Side-chain changes in a minibinder against a NifU family protein

An aspartate near the end of a target helix stood out at this site, drawing salt bridges from a lysine and two arginines of the starting binder. The target was a NifU family protein from Planctomycetota, and the 87-residue binder faced it with helices 1, 2 and 4. All structures and binding effects here were computed, not measured.

Target: MSNARNLPTDVTTAADAGSPTKFPSAKEVQRVLELVRPAVREDGGDVEFVSIDDDGLVKVRFHGACVGCPSAGMTLHHGIERALRTELGAGIRVESVP

Starting binder: SRLRRRILRRVRRKLLRHRGAPLPAFLVLVVRNAGRSAYELAAMEPLSRRERREFIEAVFEIARRIARERGVPGEVEELKRDFLANQ

A model of the two together, with the target as the first chain:
Amino acid sequence: MSNARNLPTDVTTAADAGSPTKFPSAKEVQRVLELVRPAVREDGGDVEFVSIDDDGLVKVRFHGACVGCPSAGMTLHHGIERALRTELGAGIRVESVP
Amino acid sequence: SRLRRRILRRVRRKLLRHRGAPLPAFLVLVVRNAGRSAYELAAMEPLSRRERREFIEAVFEIARRIARERGVPGEVEELKRDFLANQ
């Protein structure tokens, strides 16, 4: 019981949407990614969940037609990251890994 | 051009097939088609920066009309603004 230095979260949770004290679980991220995978697969690609860290950074891996695609960055940021932020919180960021 | 019209008809058909998809999936499909279809067209004929933007806007207009039927055309408008700001 040593958290007296940090104000109780009830003061901030009434208004806070920008920097959550708790990011979504891997399961919640995977649920949203499953929603969007059919759109990614439409043209022969796929996206794999890799991890989410304590700072809200989600790592994914592209497969198939998405690898090296000129529009992969657009899909990542304007599609997948946007979907994750909308569904799970504005603090989420996404990166692709090799 | 005839190629431009052919590509847009194909994009329209694809988006209509997925008009009932969860909104996040539909929006991902829109982004993918805006990007990939512009590259496809540019690979087959020279495009000025203006012509590329006009083509991308045509893709988003198709998407907006479909999204309006679901009551969410604003989601497509916001996506378009974000997408074009990074071109």

Each mutant was compared with the parent, meaning the best design up to that point. Changes always refer to binder residues.

1. N86K replaced a helix 4 asparagine that hydrogen-bonded to target H78. Predicted affinity turned out about the same, and the parent stayed. The lysine still lay against H78 without the hydrogen bond, suggesting that this bond contributed little.

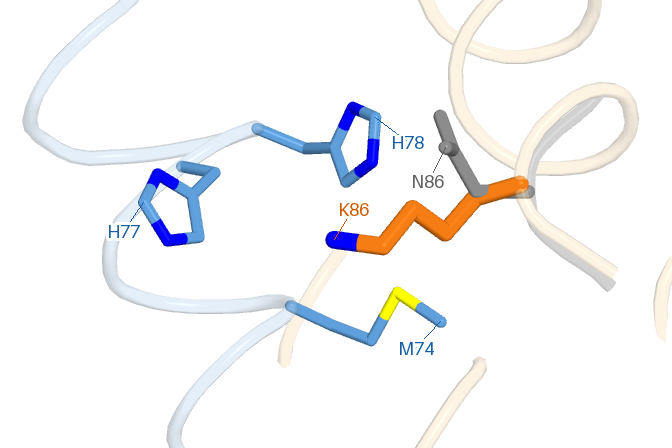
N86K beside target M74, H77 and H78, with the old side chain gray, the new one orange and target residues blue. Here and below, any dashes link polar atoms that lie close in one sampled model; the description keeps to bonds found in a majority of the models.

2. R32H changed a helix 2 arginine that paired with target D43, touched T75 and hydrogen-bonded to the A39 and V40 backbone. Think of it as a predicted upgrade; it became the parent. Histidine hydrogen-bonded to both D43 and T75, so a compact polar ring may have fitted between them better.

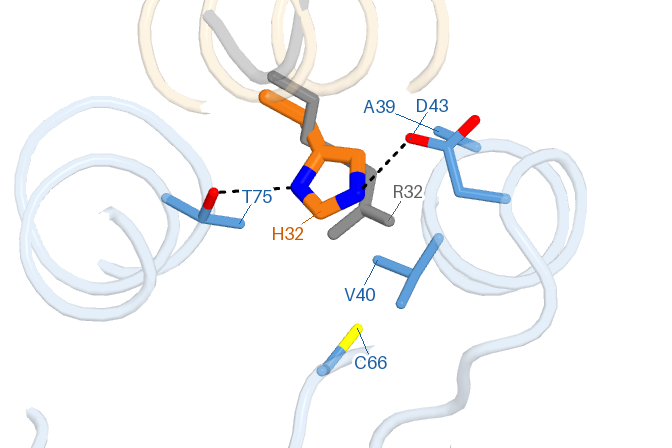
R32H among target A39, V40, D43 and T75.

3. F83Y added a hydroxyl to a helix 4 ring resting on target M74 and H78. Modelled affinity held steady, and the change was set aside. Tyrosine kept only the M74 contact, which apparently sufficed.

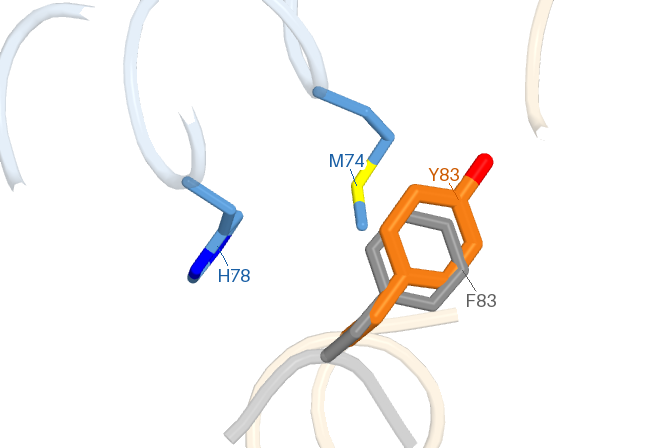
F83Y with target M74 and H78.

4. L27Q altered a helix 2 leucine with no lasting target contact. The mutant was predicted to be on par with the parent, which stayed. Glutamine found no partner either, probably explaining the indifference.

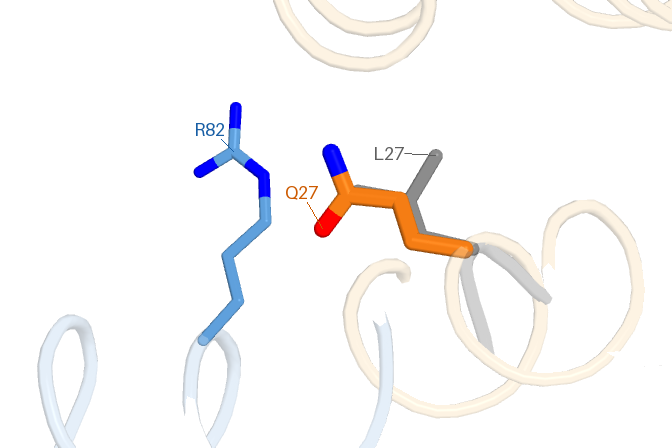
L27Q near target R82.

5. V31I enlarged a helix 2 valine seated against target H78 and G79. Modelled in complex, the mutant seemed a far weaker binder and was dropped. Isoleucine met target S71 and M74 instead, the pose shifted, and binder V28 left target V36 and G79. Glycine lets helices approach closely, so there was probably no room for another methyl group.

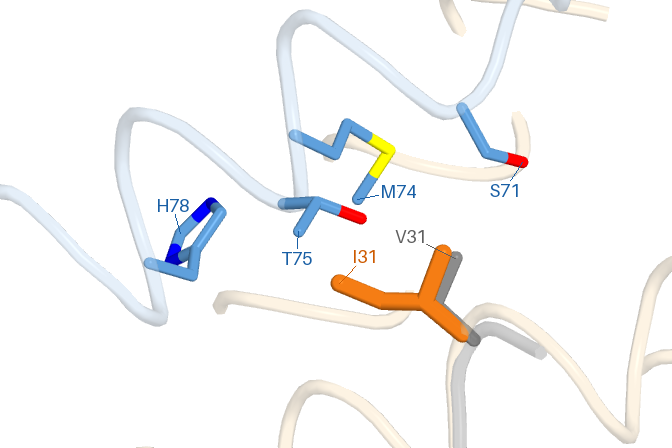
V31I with target S71, M74, T75 and H78, the old binder laid onto the new pose.

6. D82L removed a helix 4 aspartate that hydrogen-bonded to target H78. Computed affinity came out far lower, so the aspartate stayed. Leucine only grazed target H78 and R82, and binder Y39 and F83 lost contacts too. This basic patch likely needed a polar, preferably acidic, partner.

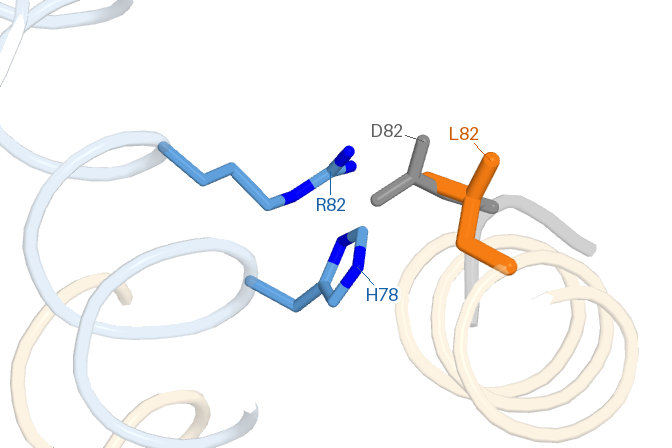
D82L facing target H78 and R82.

7. H18F and F83Y came together. On helix 1, H18 had hydrogen-bonded to target E42, while F83 touched target M74 and H78. The pair amounted to a predicted upgrade and was carried forward. F18 covered target P38 and A39, and Y83 held M74. Since F83Y alone was neutral, the gain probably came from F18 burying that nonpolar patch.

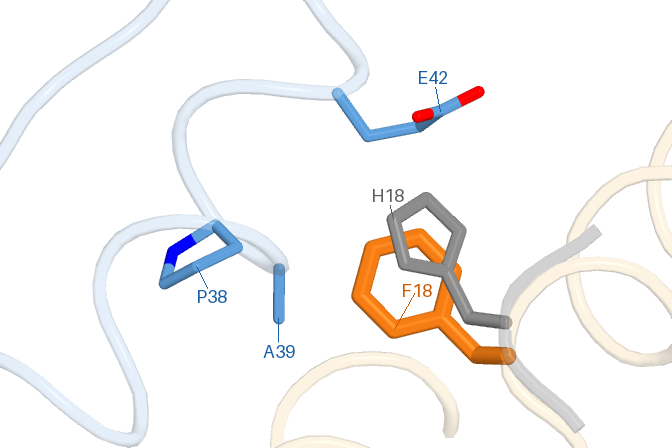
H18F beside target P38, A39 and E42.

8. N33L replaced a helix 2 asparagine that only brushed target D43. Modelled affinity rose, making this the parent. Leucine settled against D43 and binder F18 reached target E42, suggesting snugger packing along that helix.

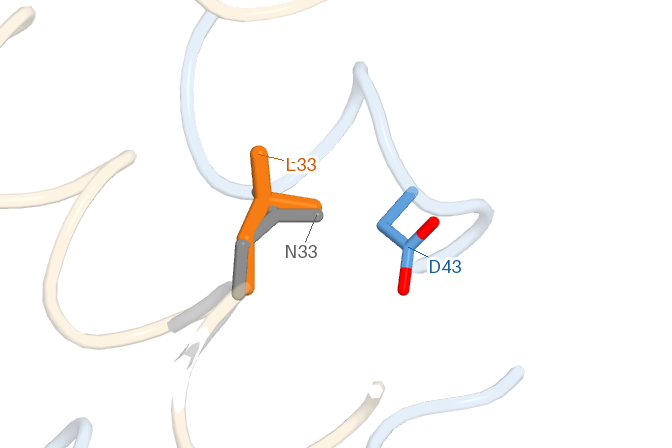
N33L next to target D43.

9. V28M and Y39F changed helix 2, where V28 touched target V36, A39 and G79, and Y39 touched target P70 and S71. The mutant was predicted to be inferior and was discarded. M28 added target I80, F39 lost S71, and binder P22 and P24 lost contacts. Methionine may have wedged the helices apart, though this pair alone could not assign blame.

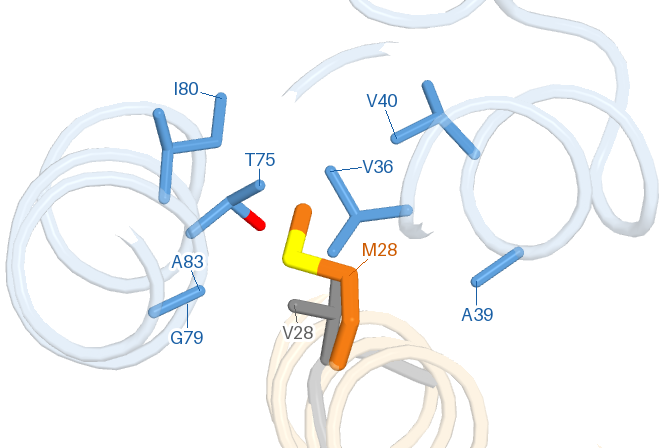
V28M among target V36, A39, G79 and I80.

10. P24S accompanied Y39F on helix 2. The proline had rested on target L35 and E87, the tyrosine on P70 and S71. In the model, binding seemed no different, and the parent stayed. Serine hydrogen-bonded to E87, and phenylalanine again lost S71, making V28M the likelier cause of the previous decline.

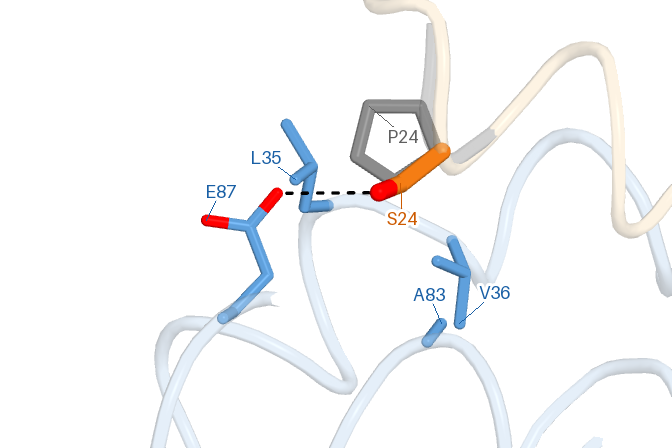
P24S near target L35, V36, A83 and E87.

11. F18M and D82E changed the ring lying on target P38, A39 and E42 and the acid now paired with target R82. Predicted affinity was essentially unchanged, and neither was kept. Both replacements preserved those contacts, so chemical class seemed to matter more than exact shape.

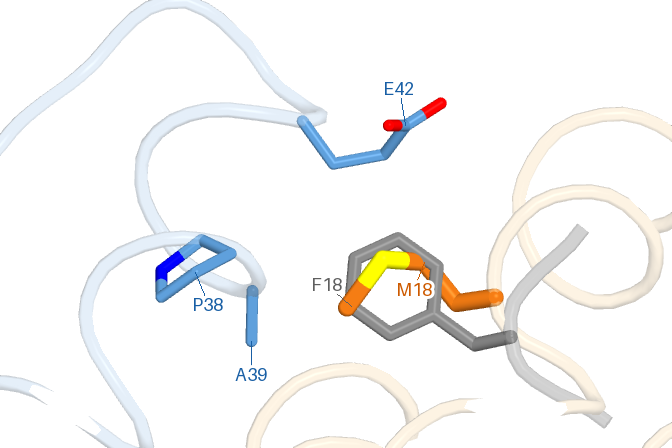
F18M with target P38, A39 and E42.

12. L29V shortened a helix 2 leucine spanning target A39 and E42. It counted as a predicted downgrade and was dropped. Valine reached only A39, and binder F18, V28 and L33 each lost a contact. Leucine's reach probably supported the surrounding packing.

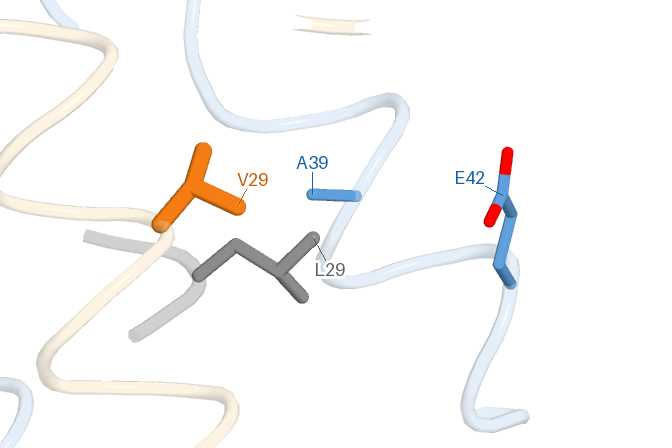
L29V opposite target A39 and E42.

13. L33M and L79H replaced leucines touching target D43 and, from helix 4, target R82. Computed affinity held steady, leaving the parent in place. Both contacts survived, and histidine added a hydrogen bond to R82 with no evident net benefit.

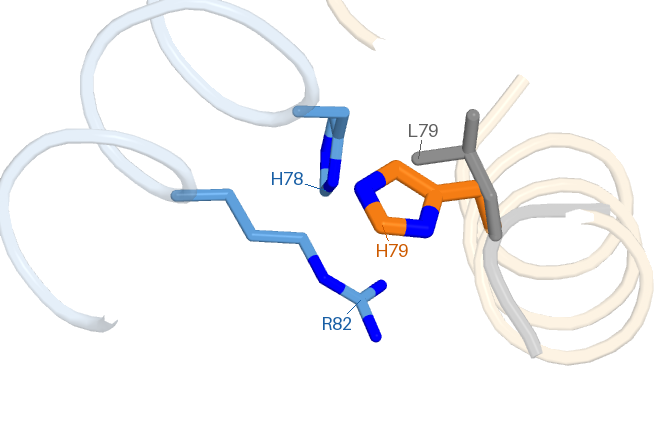
L79H beside target H78 and R82.

14. V31L and L33F enlarged the valine against target H78 and G79 and the leucine against target D43. Predicted binding was far inferior to the parent's, and both were discarded. L31 moved to target T75, F33 stayed on D43, and binder V28 and L29 lost contacts. Crowding at position 31 would fit the V31I result, although L33F was never tested alone.

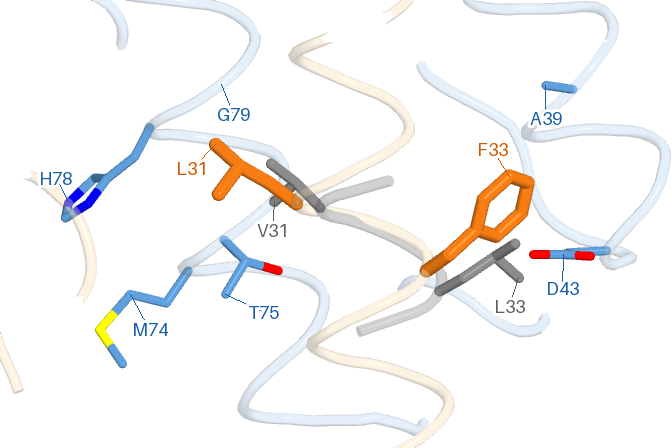
V31L and L33F with target D43, T75, H78 and G79.

15. G35T and Y83M changed a helix 2 glycine that skimmed target S71 and the tyrosine on target M74. The modelled mutant seemed a weaker binder and was not kept. Both new side chains touched M74, and methionine also reached H78, but the backbone of binder R36 lost its hydrogen bond to S71. Either added bulk or the missing ring could have been responsible.

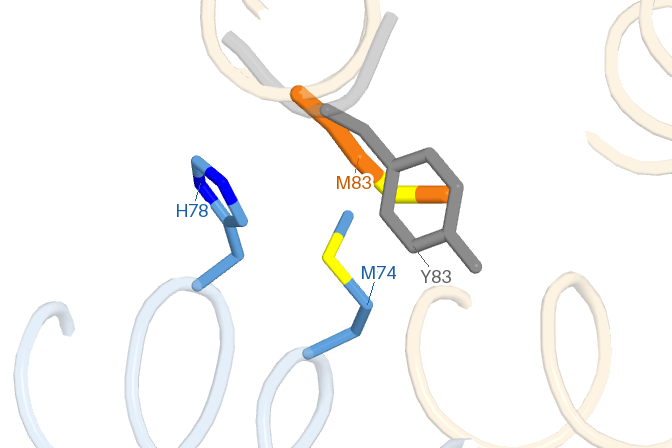
Y83M against target M74 and H78.

16. L3R and F18M changed helix 1, where L3 had no stable partner and F18 covered target P38, A39 and E42. Expected affinity turned out much the same, so the parent remained. Arginine made no steady contact, and methionine again appeared to stand in for the ring on the same patch.

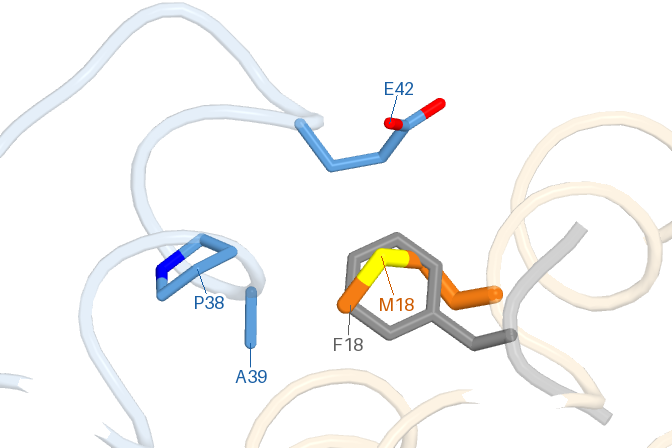
F18M over target P38, A39 and E42.

17. L29N put an amide in place of the leucine on target A39 and E42. This was a computed downgrade, and leucine stayed. Like valine, asparagine held only A39 while binder V28 and L33 lost contacts, again suggesting a need for nonpolar reach.

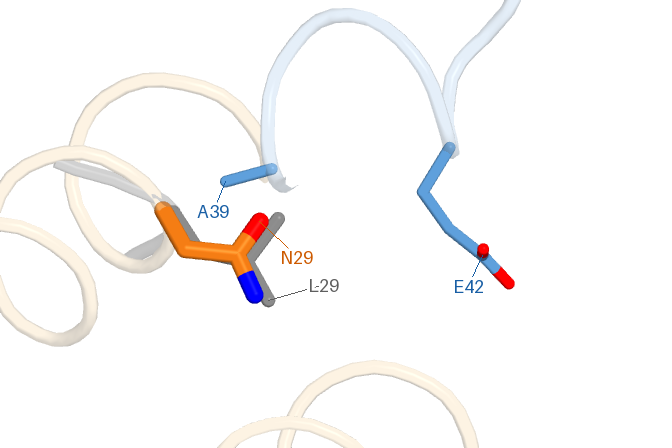
L29N facing target A39 and E42.

18. G35D added an acidic side chain where glycine had scarcely met target S71. Predicted affinity fell, and the change was dropped. Aspartate hydrogen-bonded to S71 and touched target M74, but binder V31, H32 and L33 each lost a contact. As may have happened with threonine, the added bulk probably disturbed the seating of helix 2.

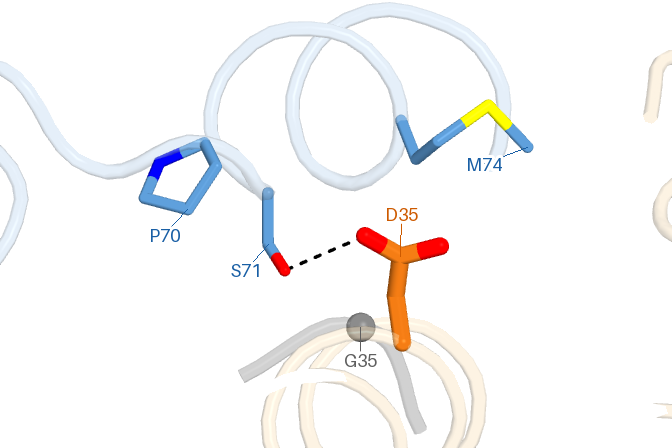
G35D near target P70, S71 and M74.

The best design overall was mutant 8, carrying H18F, R32H, N33L and F83Y. It was predicted to bind far better than the start, with a confidently modelled interface.

Final binder: SRLRRRILRRVRRKLLRFRGAPLPAFLVLVVHLAGRSAYELAAMEPLSRRERREFIEAVFEIARRIARERGVPGEVEELKRDYLANQ

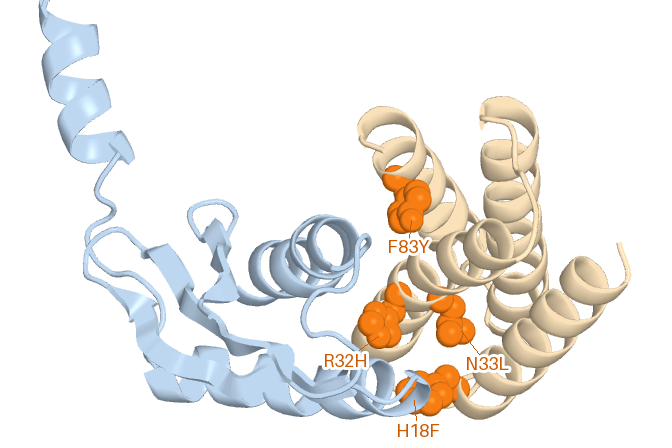
The final complex, with the target pale blue, the binder pale orange and side chains that differ from the start as orange spheres.

For this target, the predictions favored a closely seated helix 2 carrying the interface. That meant small side chains at binder V31, G35 and probably V28, leucine at 29 and 33, and histidine at 32 against target V40 and T75. Methionine also appeared acceptable at 33.

On the flanks, they favored phenylalanine or methionine at binder position 18 over target P38 and A39, and an acid at 82 facing target H78 and R82. Phenylalanine and tyrosine served about equally at 83 on target M74. Binder K14, R17 and R36 supplied salt bridges to target E42 and D43, though they were never varied.

The changes to avoid were extra bulk at 31 and a nonpolar residue at 82, followed by a side chain at 35 and a shorter or polar one at 29. A new contact was generally a poor trade when neighboring residues lost their packing.